A binder for this Trm112 family protein, from an unclassified gammaproteobacterium, has to cover a chemically mixed surface, made mostly of loops, where aromatic and aliphatic side chains lie alongside charged ones. Burying the nonpolar groups releases ordered water, while burying a polar group costs energy unless it finds a partner. The binder here is a nanobody of 119 residues. All structures and binding outcomes that follow are computed predictions, and none comes from an assay.

Target sequence: MSIENSFLEYICCPITKQPLDFVSKELLSKINHSINKSKISRKDGRSIDYSLTNALITKDKTIIYPVYDDFPILIEDYAILMEQIK

Starting nanobody: QVQLAETGGGLVQPGGARTLSCAASESISSRMIFGWYRQAPGKPRELVAEIPGAGVTQYGDSLKGRFTISRDNAANTVNLQMNNLAPEDTALYYCNARKLKNFHYDTYWGQGTQVTVSS

Backbone model:
């Protein structure tokens, strides 16, 4: 895992244009628990049936994007709304 | 510009298996999201499988377990293994790539390879 913090300066949420930061370990566990116990959908409507190894979150903490192989998937289709996470 | 070339289509008997391959004009990497889509006559194009990362896959409804997407870094291909094929799997199968370029993803499609399952 090696996304440098300076990389965060060059990216933003493709939907809201907000800055992004890495989710905490605790929040990631909560997100993954919700994925495992309930139906969590991407913004394109497809269900997620796998755990995230990392993610970015908007400053207002409403939208997350998965990070796969150390690269964030900053595509609106892959956005996950935090309102789904219980 | 990424160019994608599908191979492996053809006629197959019900219950049969087939592997489709998608060759990319650039080195496949974790910064590229690959997928397979299909379009049967009279139906909209639909997701078959996508592989956004090396260990992450997602499948279209009812296809997980029969179909498997994988990356073959040595061959520089993205493969779709299809098992227990049935006539409803008859379709034109397209490779898709999304490449991260300047903080945006650009989308590329192959021309498609026909899979026909006789009934």
């Amino acid at each position: 895992m090696s996304i440098e913090n300076s990389f965060l300066e060059y990216i933003c949420c493709p939907i809201t244009k907000q800055p992004l930061d890495f989710v905490s370990k605790e929040l990631l566990s909560k997100i993954n628990h919700s994925i495992n116990k309930s139906k969590i959908s991407r913004k394109d409507g497809r269900s997620i049936d796998y755990s995230l190894t990392n993610a970015l979150i908007t400053k207002d903490k409403t939208i997350i994007y998965p990070v796969y192989d150390d690269f964030p998937i900053l595509i609106e289709d892959y956005a996950i709304l935090m309102e789904q996470i219980k | 510009q990424v160019q994608l070339a599908e191979t492996g289509g053809g006629l197959v008997q019900p219950g049969g298996a087939r592997t489709l391959s998608c060759a990319a004009s650039e080195s496949i990497s974790s910064r590229m999201i690959f997928g397979w889509y299909r379009q049967a006559p009279g139906k909209p194009r639909e997701l078959v499988a996508e592989i956004p990362g090396a260990g992450v896959t997602q499948y279209g409804d009812s296809l997980k377990g029969r179909f498997t997407i994988s990356r073959d870094n040595a061959a520089n291909t993205v493969n779709l293994q299809m098992n227990n094929l049935a006539p409803e799997d008859t379709a034109l199968y397209y490779c898709n790539a999304r490449k991260l370029k300047n903080f945006h993803y650009d989308t590329y499609w192959g021309q498609g390879t026909q899979v026909t399952v006789s009934s």

Numbering runs sequentially along each chain and follows no antibody scheme. In the starting model, the nanobody's CDR1 lies against target D69, F71 and I73. CDR2 meets target R42, R46, Y50, Y68 and Y78, and CDR3 reaches target F7, I11, I75 and D77. In the framework, L47 touches target R46 and K64 pairs with target D49. Substitutions always refer to the nanobody, and each round is compared with the reference, the best design up to that point.

Round 1 makes P52Y/Q58Y in CDR2. P52 rests against target Y68 and Y78, while Q58 lies along target R46 and hydrogen bonds to the S47 backbone. The predicted effect is negative, and the starting design remains the reference. No reliable pose emerges. Two added rings may crowd this surface, though their effects cannot be separated.

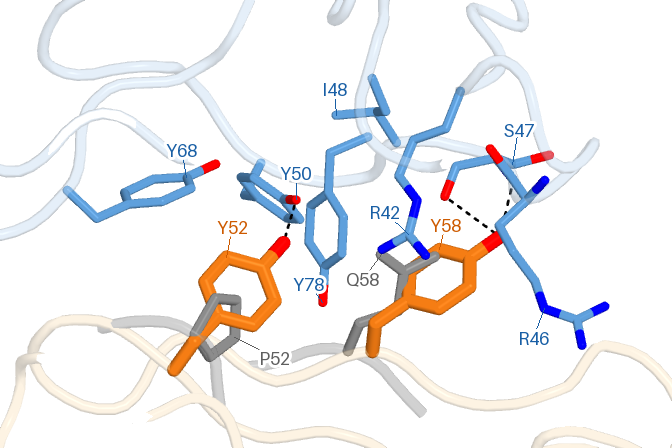
Q58Y and P52Y near target R46, S47, Y68 and Y78, with old side chains gray, new ones orange and target residues blue. In every panel, a dashed line is a polar contact in that particular model; the discussion ignores those that don't recur across predictions.

Round 2 tries P52I/Q58N, again replacing the proline beside target Y68 and Y78 and the glutamine at target R46 and S47. The pair is predicted to strengthen binding and becomes the reference. I52 touches target Y68, while N58 only grazes R42, R46, S47 and D49. A branched hydrocarbon is a reasonable partner for a tyrosine ring, but these sparse contacts do not explain the gain or assign it to either substitution.

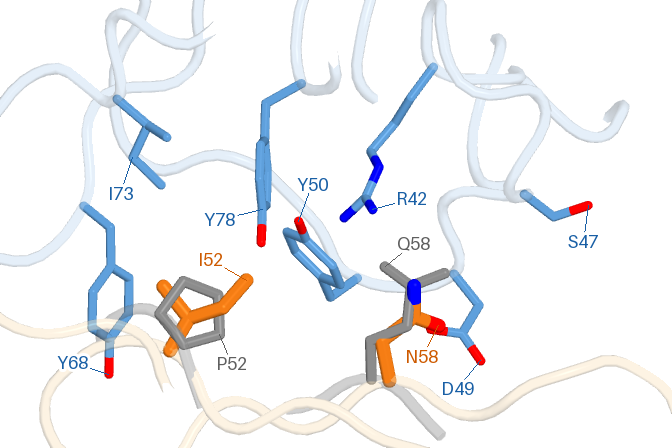
Q58N and P52I with target R42, S47, D49, Y50, Y68 and Y78.

Round 3 combines R31Y/I52D. R31, in CDR1, leans on target F71, and I52 on target Y68. The result is a large predicted loss, with no dependable model of the complex. A carboxylate among aromatic rings would be costly to strip of water, although the tyrosine at 31 may also contribute.

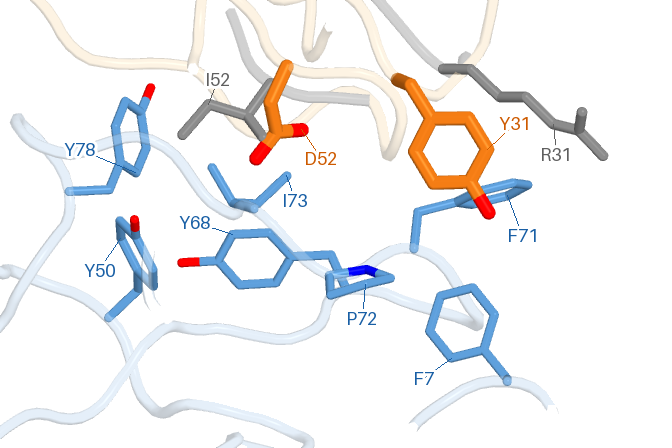
I52D and R31Y with target Y50, Y68, F71 and Y78.

In round 4, R31F/R98I replaces the arginine against target F71 and a CDR3 arginine that touches target I75 and forms a salt bridge with D77. This is computed to be unfavorable. The variant's placement is uncertain, but isoleucine cannot pair with an aspartate, so the missing salt bridge is one plausible cause.

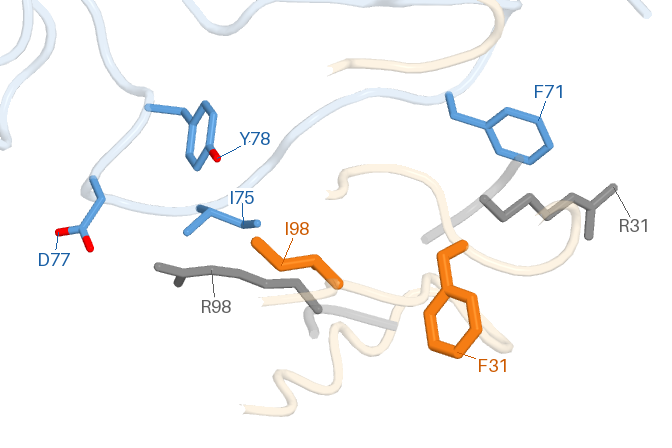
R98I and R31F with target F71, I75 and D77.

Round 5 introduces N58Y/Y105L. N58 sits loosely near target R42, R46, S47 and D49, and Y105, in CDR3, covers target I73 and I75. The predicted effect is strongly negative, and the model settles on no clear arrangement. Tyrosine at 58 has now appeared in two losing pairs, which makes it suspect, but leucine may also cover the target isoleucines less well than a broad ring.

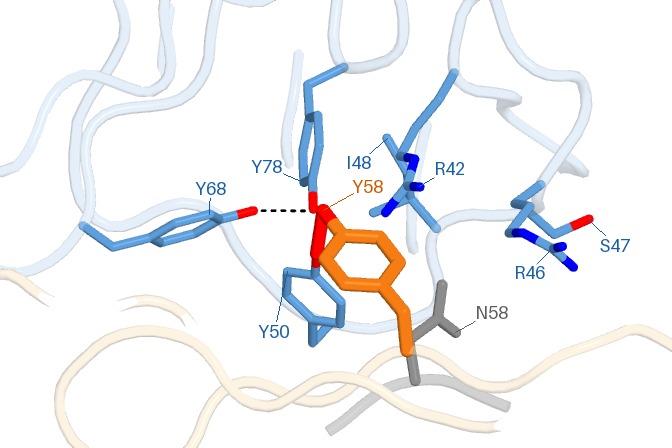
N58Y near target R42, R46, S47 and Y50.

Round 6 tests R31W/E50Q. R31 contacts target F71, while E50, in CDR2, forms a salt bridge with target R42 and both touches and hydrogen bonds to Y78. The pair is predicted to weaken binding greatly and yields no trustworthy pose. Glutamine keeps the size of glutamate without its charge, which could leave R42 uncompensated. The bulky tryptophan is an equally untested explanation.

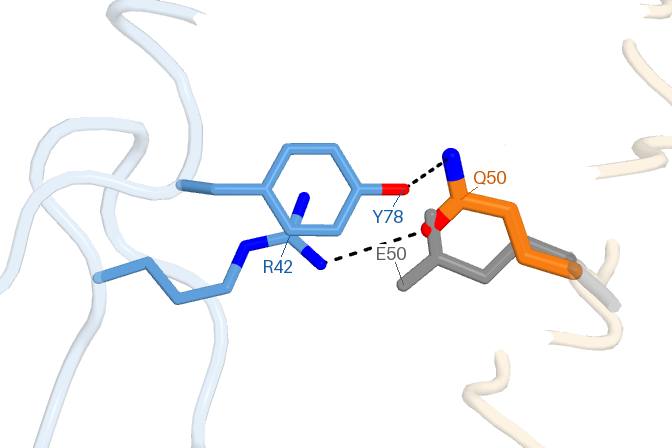
E50Q beside target R42 and Y78.

Round 7 makes I33G/N58E. I33, in CDR1, lies against target I73 and Y78, and N58 is still only lightly engaged with the loop around target S47. A large predicted loss follows, without a credible bound structure. Glycine would remove a nonpolar contact and loosen the backbone, and glutamate could be repelled by target D49.

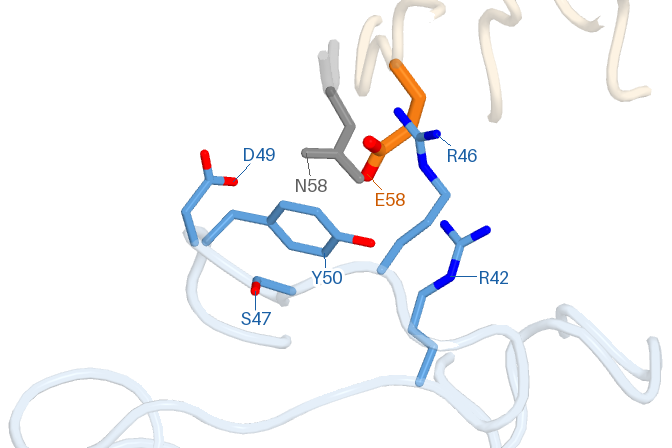
N58E near target R42, R46, S47 and D49.

Round 8 is the single substitution G53A, at a CDR2 position with no persistent target contact. It is computed to be strongly favorable and joins I52 and N58 in the reference. The new methyl group meets target Y68. Nearby, I52 gains contact with target Y50 and Y78, and N58 gains a hydrogen bond to the D49 backbone. Alanine allows fewer backbone conformations than glycine, so it probably both fills a small space and holds CDR2 in a shape that fits the target tyrosines.

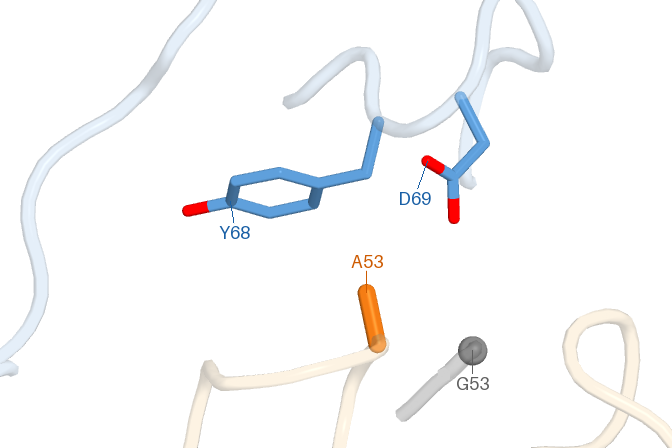
G53A beside target Y68 and D69.

Round 9 pairs I33W/V56E. I33 touches target I73, and V56, in CDR2, sits against target Y50 and Y68. Binding is predicted to weaken sharply, and the complex cannot be placed with confidence. Tryptophan may be too large at 33, and glutamate would bring charge to rings that had a nonpolar neighbor.

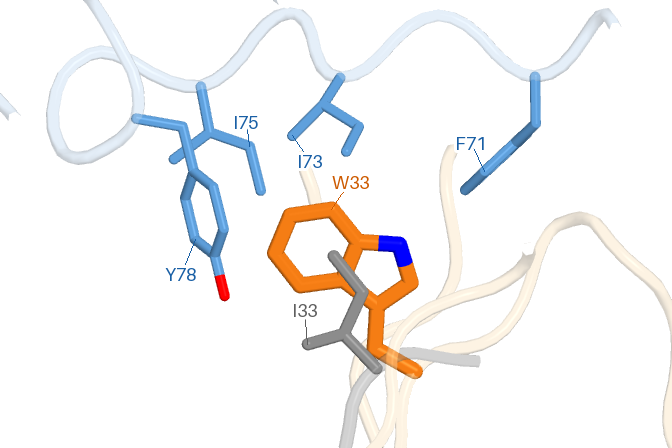
I33W with target F71, I73, I75 and Y78.

Round 10 turns to CDR3 with L100A/F103W. L100 contacts target F71, and F103 contacts F7 and I11 at this stage. There is a predicted gain, and both substitutions are carried forward. A100 still touches target F71, W103 keeps F7 and I11 while extending to F71 and P72, and Y105 now reaches F71 too. The larger indole seems to span more of this hydrophobic patch, perhaps helped by the room that alanine leaves, though neither substitution is tested alone here.

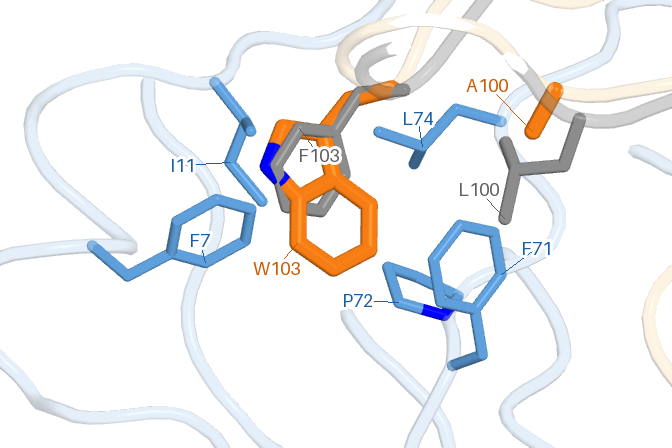
F103W and L100A with target F7, I11, F71 and P72.

Round 11 applies R31K/W103A, changing the arginine on target F71 and the tryptophan across F7, I11, F71 and P72. The predicted effect is negative. K31 preserves the F71 contact, whereas A103 merely brushes target Y10. The uncovered hydrophobic patch is the likelier cause, although a cost from lysine is not excluded.

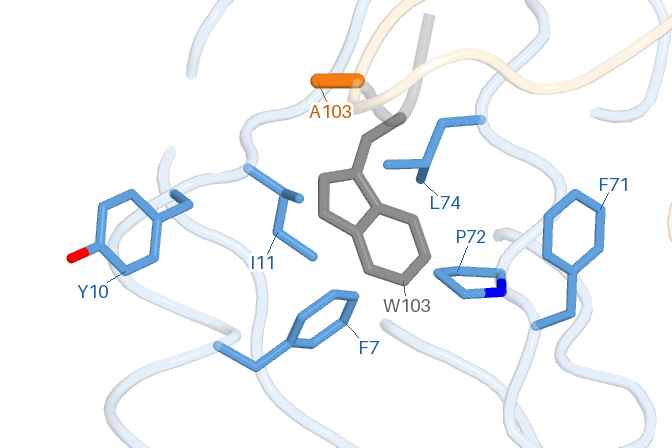
W103A with target F7, Y10, I11, F71 and P72.

Round 12 makes E50F/Y105F. E50 engages target R42 and Y78, while Y105 lies over target F71, I73 and I75 and hydrogen bonds to the P72 backbone. The combination is computed to be highly unfavorable, and its binding geometry is unresolved. Phenylalanine offers neither the carboxylate for R42 nor a hydroxyl for P72, so either missing polar interaction, or the added bulk at 50, could be responsible.

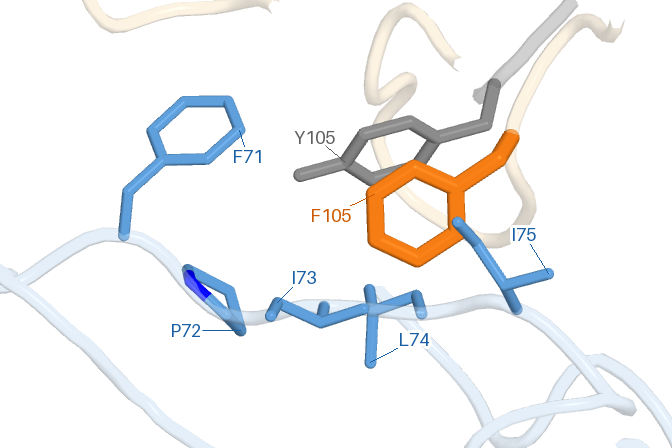
Y105F, with the variant laid onto the earlier design's pose, near target F71, P72, I73 and I75.

Round 13 tries N58F/A100L. N58 now hydrogen bonds to the backbone of target S47 and D49 and touches Y50, and A100 touches target F71. The predicted loss is large. F58 lies against target R42 and Y78 instead, and the restored L100 hardly reaches F71. T57 gains a hydrogen bond to target Y50, but E50 loses its packing against Y78, I52 against Y50 and A53 against Y68. The ring appears to disturb the fit of CDR2 as well as giving up the backbone bonds, though leucine may share the blame.

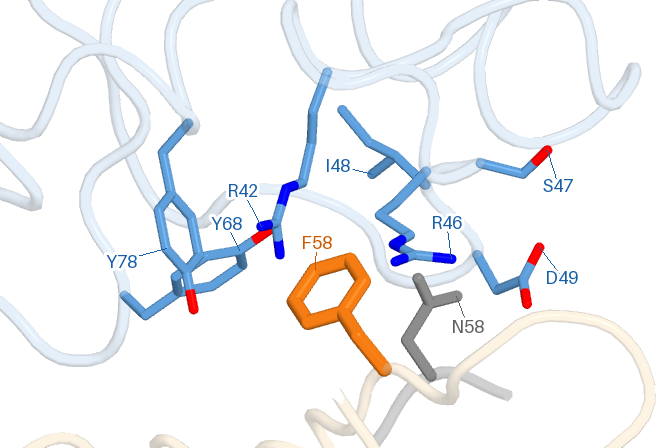
N58F with target R42, S47, D49, Y68 and Y78.

Round 14 changes only that asparagine, with N58T at the contact with target S47, D49 and Y50. It is predicted to weaken binding. T58 hydrogen bonds to target D49 and still touches Y50, but the bonds to the target backbone are gone, and R98 loses contact with target I75. Being small and polar is apparently not enough. The asparagine amide, which both donates and accepts hydrogen bonds, probably has the reach and geometry to match this loop.

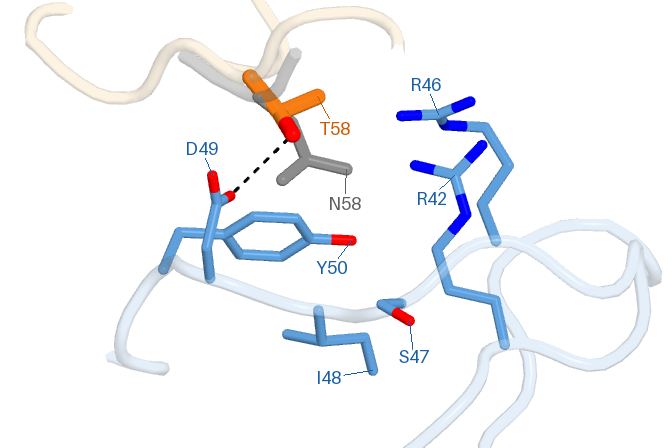
N58T with target S47, D49 and Y50.

Round 15 combines I33W/N58I, replacing the isoleucine against target I73 and Y78 and the asparagine bonded to target S47 and D49. The computed effect is strongly negative, with no well-defined pose. An isoleucine side chain cannot hydrogen bond, and tryptophan at 33 again accompanies a loss, though never on its own.

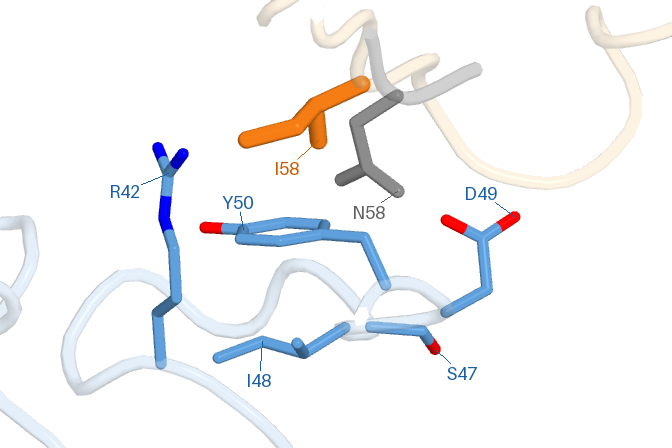
N58I near target S47, D49 and Y50.

Round 16 is K99R, at a CDR3 lysine that makes no lasting contact with the target. Predicted binding is essentially unchanged, and the reference keeps K99. R99 finds no steady partner either, so exchanging one positive side chain for another presumably leaves the interface alone.

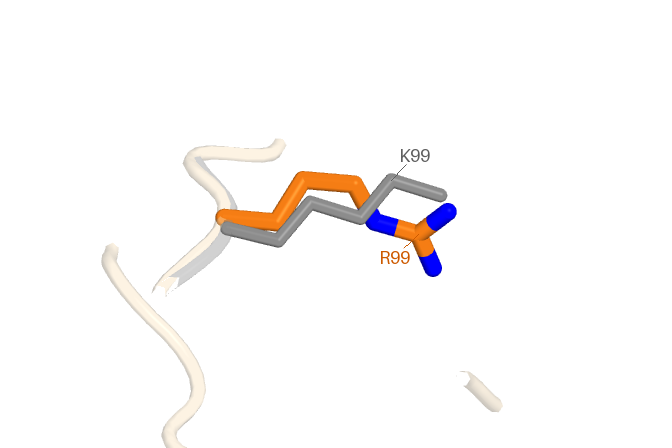
K99R, with no target residue close enough to be drawn.

Round 17 makes I52L/N58A. I52 touches target Y50, Y68 and Y78, and N58 holds the S47 and D49 backbone beside Y50. The pair is computed to be very unfavorable. L52 retains target Y50 and Y78 but misses Y68, and A58 keeps only the Y50 contact. The lost hydrogen bonds fit the result for threonine, and leucine's different branching may add to the cost.

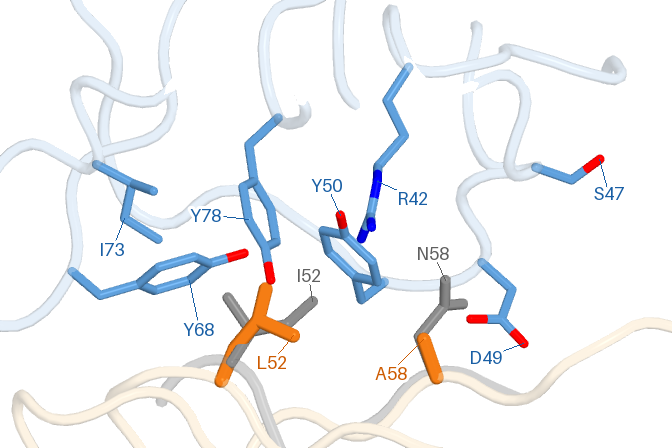
I52L and N58A with target S47, D49, Y50, Y68 and Y78.

Round 18 tests I33R alone, at the nonpolar contact with target I73 and Y78. It brings a large predicted loss. The nanobody adopts a different pose, in which R33 hydrogen bonds to the backbone of target D60 and K61 and forms a salt bridge with E83. A long charged side chain probably cannot be accommodated at the original contact, and new polar bonds elsewhere do not make up for leaving it.

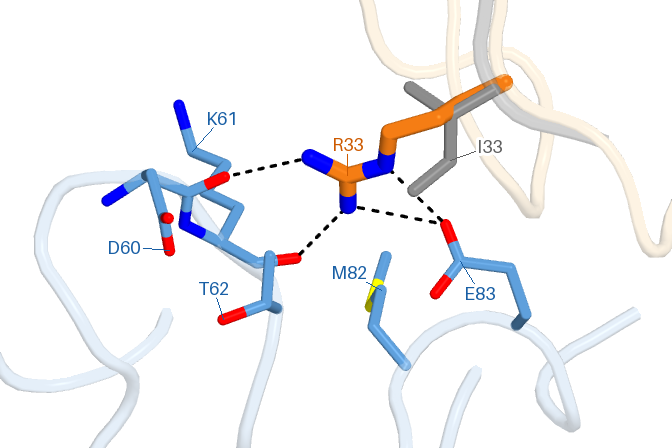
I33R, with the old binder laid onto the new pose, near target D60, K61 and E83.

Round 19 makes Y105H, replacing the ring that covers target F71, I73 and I75 and bonds to the P72 backbone. This is predicted to weaken binding substantially. H105 keeps only the I75 contact. W103 also loses target F71 and P72, and N58 loses its bond to the D49 backbone. The smaller, more polar ring seems unable to span the patch, and the wider losses suggest that tyrosine helps position its neighbors.

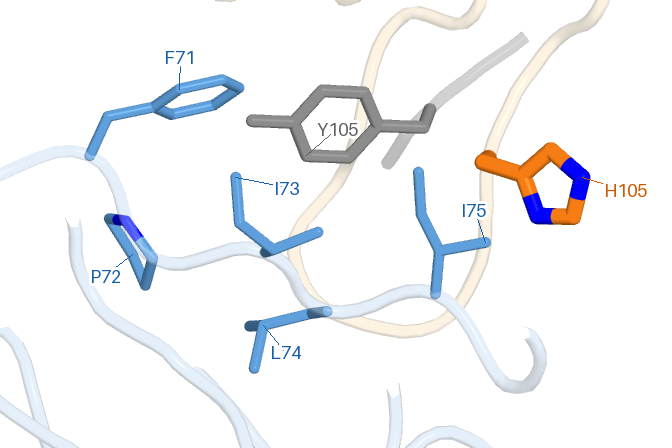
Y105H with target F71, P72, I73 and I75.

The best design overall is the reference from round 10, carrying P52I/G53A/Q58N/L100A/F103W. It shows a large predicted gain over the start, and its interface is modelled with confidence.

Final nanobody: QVQLAETGGGLVQPGGARTLSCAASESISSRMIFGWYRQAPGKPRELVAEIIAAGVTNYGDSLKGRFTISRDNAANTVNLQMNNLAPEDTALYYCNARKAKNWHYDTYWGQGTQVTVSS

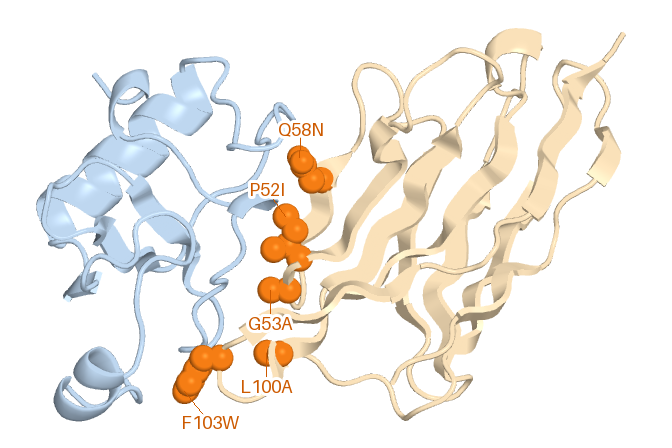
The whole final complex, with the target pale blue, the nanobody pale orange and the side chains that differ from the start as orange spheres.

For this target, the predictions favor compact nonpolar side chains against its tyrosines: nanobody I52, A53 and V56 at target Y50, Y68 and Y78, with I33 at target I73 and Y78. They favor broad aromatic rings in CDR3, with W103 across target F7, I11, F71 and P72, and Y105 over F71, I73 and I75 while bonding to the P72 backbone. A small residue at 100 accompanies these rings in the best design, and R31 also rests on target F71. The polar partners are nanobody N58 for the S47 and D49 backbone, E50 for R42 and Y78, R98 for D77 and K64 for D49. Single substitutions support A53, N58, I33 and Y105 most directly, while the other positions rest on paired changes or modelled contacts alone.

The predictions argue against arginine at 33, histidine at 105, threonine at 58 and a return to glycine at 53. With less certainty, they also disfavor aromatic residues at 31, 33, 52 and 58, acids at 52 and 56, a small side chain at 103, and removing the charge at 50 or 98.